Designing a small protein binder for Rv2468c

The target is Rv2468c, an uncharacterized protein from Mycobacterium tuberculosis: MTHRSSRLEVGPVARGDVATIEHAELPPGWVLTTSGRISGVTEPGELSVHYPFPIADLVALDDALTYSSRACQVRFAIYLGDLGRDTAARAREILGKVPTPDNAVLLAVSPNQCAIEVVYGSQVRGRGAESAAPLGVAAASSAFEQGELVDGLISAIRVLSAGIAPG

The starting design is a minibinder of 79 residues: SEDELYEIVVYEKDGKKILRIQPKDPEEAKKKKISKKEKEELFKEANEIAKELLKEYGKVDLLMPAEDDGFIIDFIFSN

The site centers on a target strand running from Arg75 to Leu80, which pairs with the binder's third strand through backbone hydrogen bonds. Beside it, the binder's second helix lies across a target loop (Tyr51, Pro52 and Phe53) and a target helix, where nonpolar Ile55, Leu58 and Val59 give way to acidic Asp62 and Asp63.

All the structures and binding outcomes here come from computation, and none has been measured. Each mutant is built from the best design so far, called the working design, and compared with it.

What happens when the starting design takes V10Y and D61L in its strands and D68Y in a loop? Predicted affinity falls, so none is kept. The binder's Asp61 hydrogen-bonds to target Tyr79, whereas leucine can only rest against it. Binder Tyr10 reaches target Thr2 and binder Tyr68 settles against target Ser69 and Arg75, but the pose shifts and some nonpolar contacts disappear. The missing hydrogen bond may matter, though the replacements cannot be judged separately.

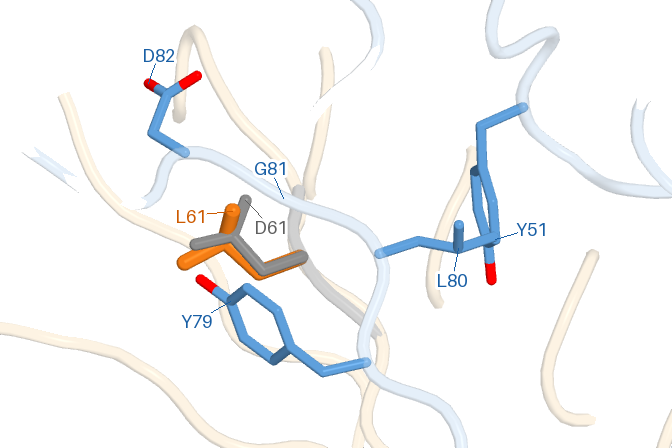
D61L is shown near target Tyr79 and Gly81, with the old side chain gray, the new one orange and target residues blue. These views use one predicted model apiece and draw its polar contacts as dashes; some don't hold up in repeat predictions, and the text doesn't count them.

What does A50V do in the binder's second helix? Predicted binding is stronger, and this mutant becomes the working design. Alanine makes no lasting contact, while valine reaches target Pro52. Its extra methyl groups probably fill a small gap beside the nonpolar proline ring.

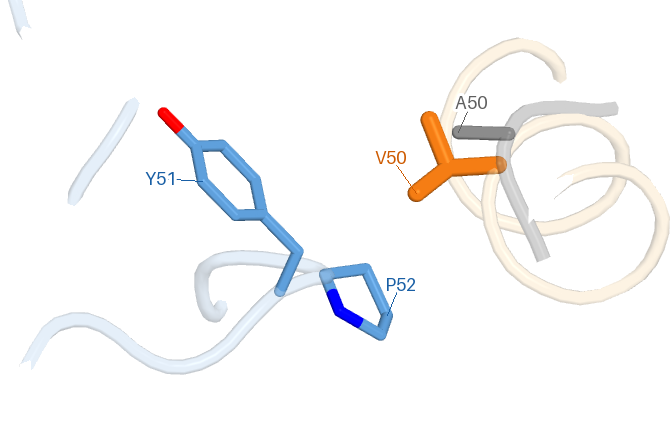
A50V is shown beside target Tyr51 and Pro52.

How does the design respond to V50I, D68E and D74L? Its rank hardly moves, and the replacements are left behind. Isoleucine meets target Pro52 just as valine does. In the binder's loop, Glu68 only grazes target Arg70 and Arg75, and position 74 in its fourth strand has no stable contact either way.

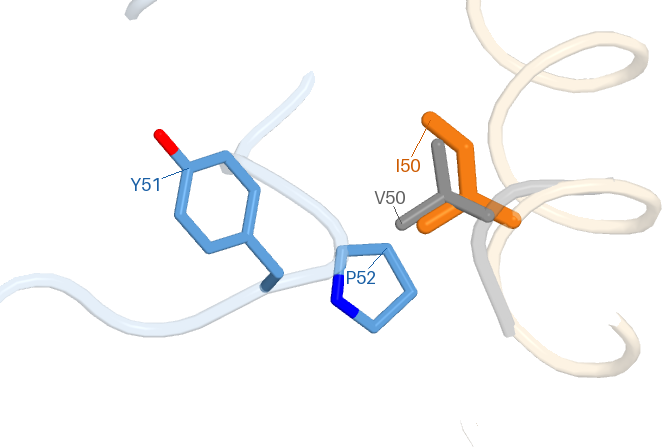
V50I is shown with target Tyr51 and Pro52.

What about E40P, K44A and N47V, all in the second helix? This combination is expected to reduce affinity and is dropped. Binder Asn47 hydrogen-bonds to the backbone of target Phe53, while valine, lacking a polar group, touches target Tyr51 instead. Position 40 trades target Ile55 for Val59, and position 44 keeps its contact with Ile55. Both the lost bond and proline's tendency to disturb helices could contribute.

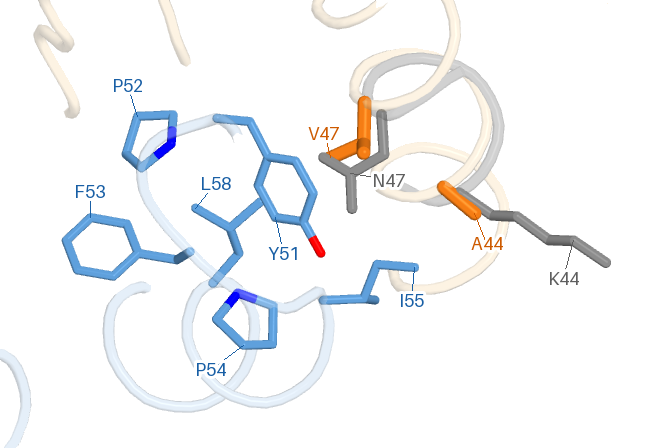
N47V and K44A are shown near target Pro52, Phe53 and Ile55.

Where do K36Y in the second helix and V60F and L62M in the third strand leave the design? The mutant ranks lower and is set aside. Binder Tyr36 gains a hydrogen bond to target Asp63, and Met62 preserves the leucine's contacts. Position 60, however, leaves target Tyr51 for Val49 and Phe53, suggesting that the larger ring rearranges this end of the interface.

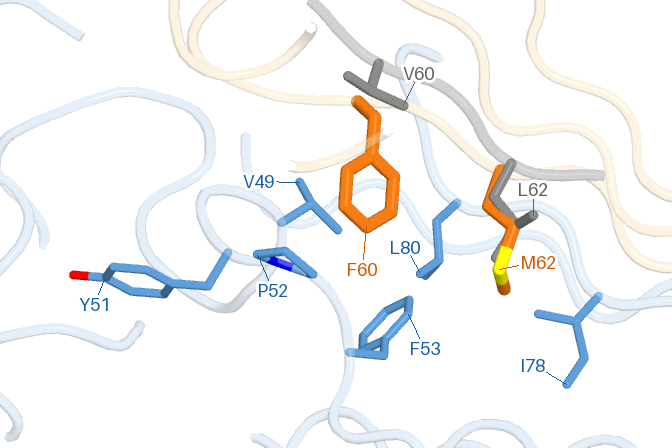
L62M and V60F are shown among target Val49, Tyr51, Phe53 and Leu80.

And V60F by itself? Predicted binding is weaker, so valine stays. Where valine simply leans on target Tyr51, phenylalanine also touches target Thr34, Val49 and Pro52, and the binder moves to a different pose. The ring seems too bulky for the original arrangement, a reminder that added contacts need not mean a better fit.

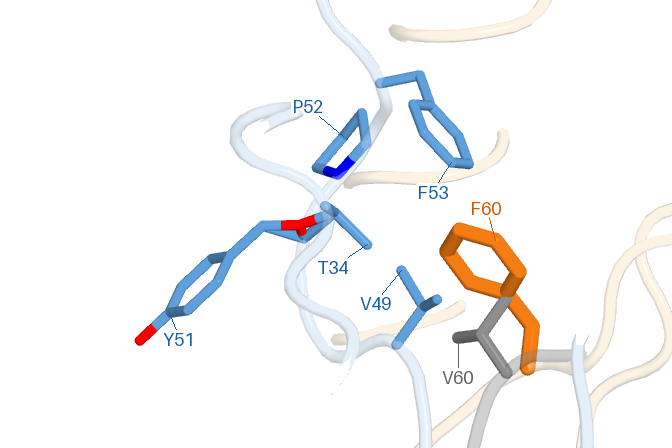
V60F is shown near target Thr34, Val49 and Tyr51, with the old binder superimposed on the new pose.

What follows from L19A, V50A and L63P? Predicted affinity falls sharply, and the mutant is discarded. It cannot be placed reliably on the target, so any explanation is tentative. Proline replaces a binder leucine that touches target Tyr79 and could distort the pairing strand. V50A undoes the earlier gain, while L19A, in the second strand, might loosen the binder's own fold.

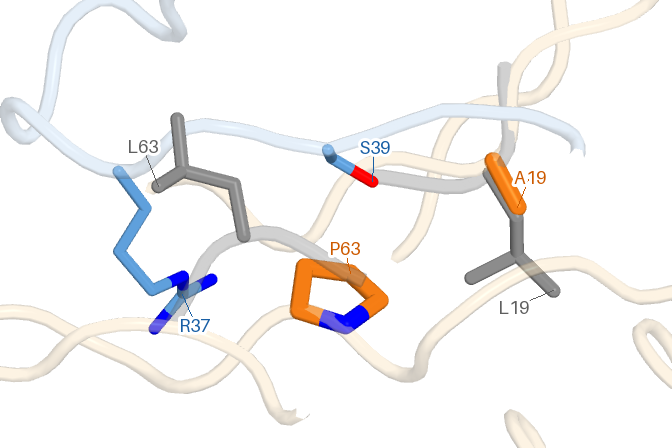
L63P and L19A are shown with target Arg37 and Ser39, the old binder overlaid on the new pose.

Does K33G, in a binder loop, make a difference? Predicted affinity is about the same, and the working design keeps its lysine. Glycine removes a positive charge near target Arg70 and makes no lasting contact itself. Any repulsion between the two side chains may be too mild to matter.

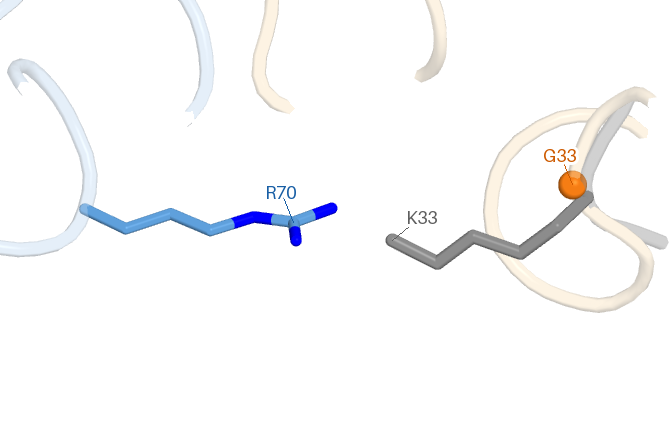
K33G is shown near target Arg70.

How does F75Q fare in the fourth strand? It ranks about level with the working design and is not adopted. Phenylalanine lies against target Tyr51, and glutamine against target Phe53. An aromatic ring appears to be optional here.

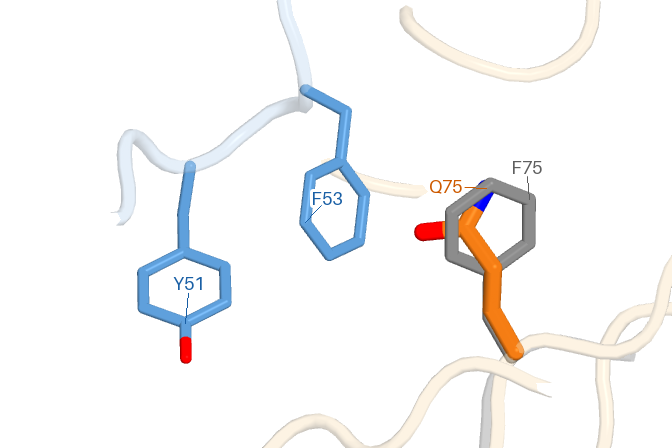
F75Q is shown with target Tyr51 and Phe53.

What is the effect of E40I, E45K and K51E along the second helix? Predicted affinity rises slightly, and all three enter the working design. Binder Ile40 only brushes target Ile55 and Val59, where glutamate rested against Ile55. Position 45 still has no stable contact, and position 51 still touches target Pro52. Binder Phe43 picks up target Asp62, but the contacts do not clearly explain the gain.

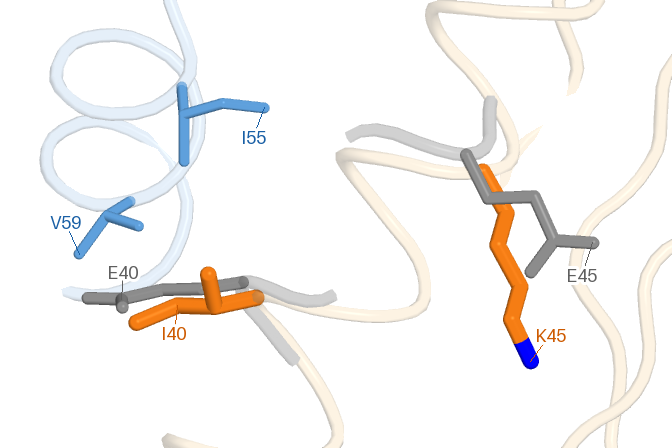
E40I and E45K are shown with target Ile55 and Val59.

What if V50F in the helix accompanies D61T and L62M in the third strand? Predicted binding weakens, leaving the working design as it is. Binder Phe50 spreads from target Pro52 onto Tyr51, and Met62 keeps the backbone pairing with target Leu80. Binder Thr61 lacks the hydrogen bond to target Tyr79, and the salt bridge from binder Lys59 to target Asp82 also goes. These polar losses may outweigh the added packing.

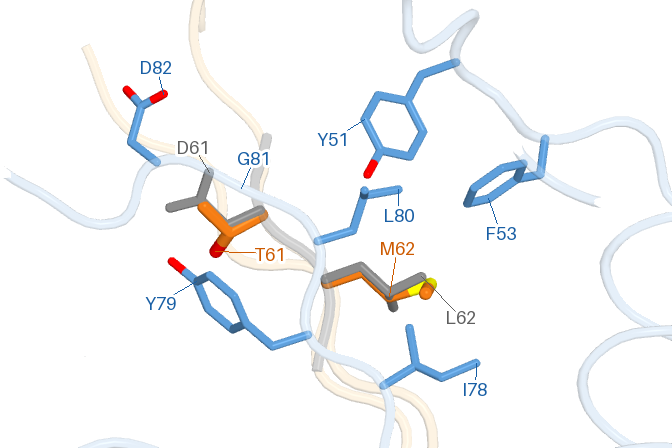
L62M and D61T are shown beside target Tyr79, Leu80 and Asp82.

What does L63K bring to the third strand? It is expected to reduce affinity, so leucine remains. That leucine nestles against target Tyr79 and Ile94, and lysine gives up both for a hydrogen bond to the backbone of target Lys97. A charged group is probably a poor exchange for covering this hydrophobic patch.

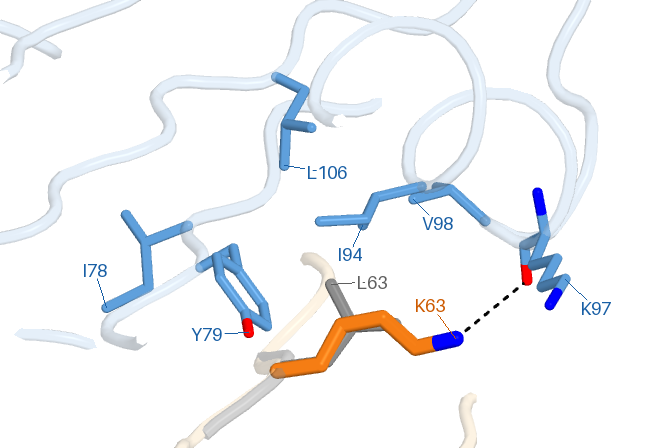
L63K is shown among target Tyr79, Ile94 and Lys97.

How do F43I, V50L and D61I work together? The mutant ranks lower and is not carried forward. In the binder's helix, Phe43 spans target Leu58, Val59 and Asp62, while the smaller isoleucine meets Ile55 and Leu58. Binder Leu50 adds target Tyr51, but hydrogen bonds are lost from position 61 to target Tyr79 and from binder Asn47 to target Phe53. Any of these losses could be responsible.

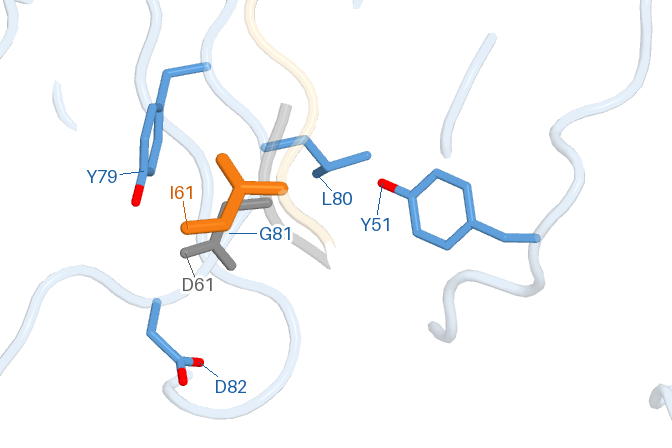
D61I is shown near target Tyr79, Gly81 and Asp82.

Does K36R change anything in the second helix? Predicted binding is essentially unchanged, and lysine is retained. Either side chain forms a salt bridge with target Asp63, so the two positive residues look interchangeable.

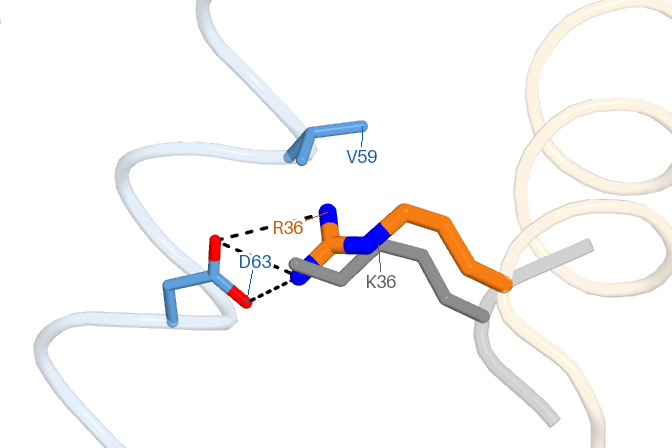
K36R is shown beside target Val59 and Asp63.

What does N47V do alone? Predicted affinity falls, and asparagine stays. Valine touches target Pro52 and Ile55 but cannot reproduce the amide's hydrogen bond to the backbone of target Phe53. Farther along the helix, binder Val50 and Leu54 lose their hold on target Pro52 and Tyr51, as in the earlier mutant containing N47V. Asparagine likely helps position the helix against this loop.

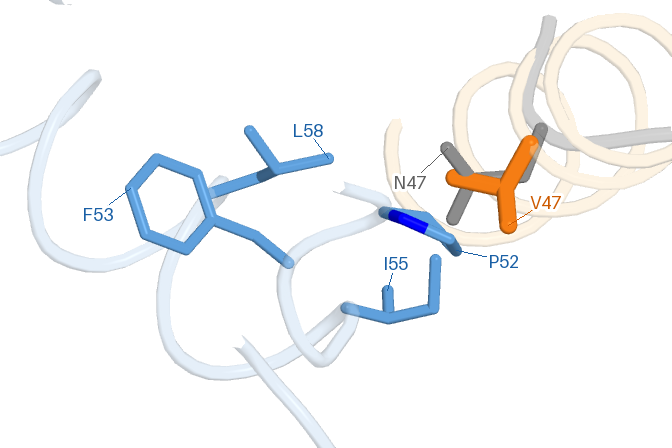
N47V is shown with target Pro52, Phe53 and Ile55.

How does V50M compare? It ranks about the same, so valine keeps its place. Methionine reaches target Tyr51 as well as Pro52, apparently to no net benefit. Meanwhile, binder Asp61 exchanges its hydrogen bond to target Tyr79 for one to the backbone of target Asp82, suggesting some freedom in its choice of partner.

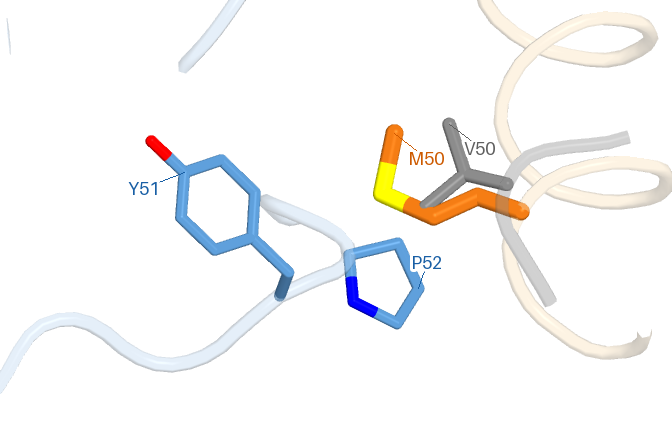
V50M is shown next to target Tyr51 and Pro52.

What comes of V10I in the first strand, with S35T and E67G in loops? They are expected to enhance affinity slightly, and all three are kept. Positions 10 and 35 make no lasting target contact before or after. Glycine at 67 removes a negative charge near target Asp62 and only skims target Ser69 and Arg75, while binder Lys39 takes over from Lys36 in a salt bridge to target Asp63. Reduced repulsion is plausible, but no mutant tests E67G alone.

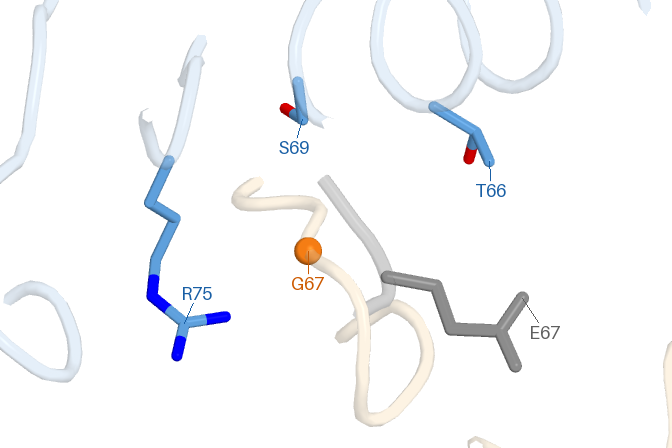
E67G is shown near target Thr66, Ser69 and Arg75.

The best design overall carries V10I, S35T, E40I, E45K, A50V, K51E and E67G. It ranks far higher than the starting design, and its interface is predicted with confidence.

Its sequence is: SEDELYEIVIYEKDGKKILRIQPKDPEEAKKKKITKKEKIELFKKANEIVEELLKEYGKVDLLMPAGDDGFIIDFIFSN

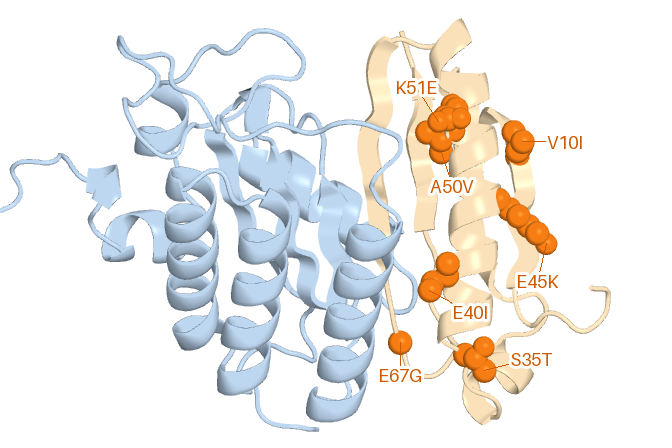
The final complex is shown with the target pale blue, the binder pale orange and side chains that differ from the start as orange spheres.

Against this target, the predictions favor a binder whose Leu62, Met64 and Ala66 pair through their backbones with target Leu80, Ile78 and Phe76. Along that stretch, they favor a compact nonpolar residue at 60 against target Tyr51 and a hydrophobic one at 63 over target Tyr79 and Ile94. A hydrogen-bonding aspartate at 61 also looks useful, although it is only ever replaced alongside other residues.

On the binder's helix, they favor asparagine at 47 for the backbone of target Phe53, and a nonpolar side chain at 50 long enough to reach target Pro52. Valine suffices, and larger residues show no advantage. The best design also covers target Ile55, Leu58 and Val59 with its Phe43. Its charges complement the site, with binder Lys39 facing target Asp62 and Asp63, and binder Asp68 and Asp69 facing target Arg70 and Arg75, though none of these is tested alone.

The predictions argue most directly against a bulky ring at binder position 60, lysine at 63 and valine at 47. Proline in the contacting helix or pairing strand is also best avoided, on the less certain evidence of mutants with several replacements.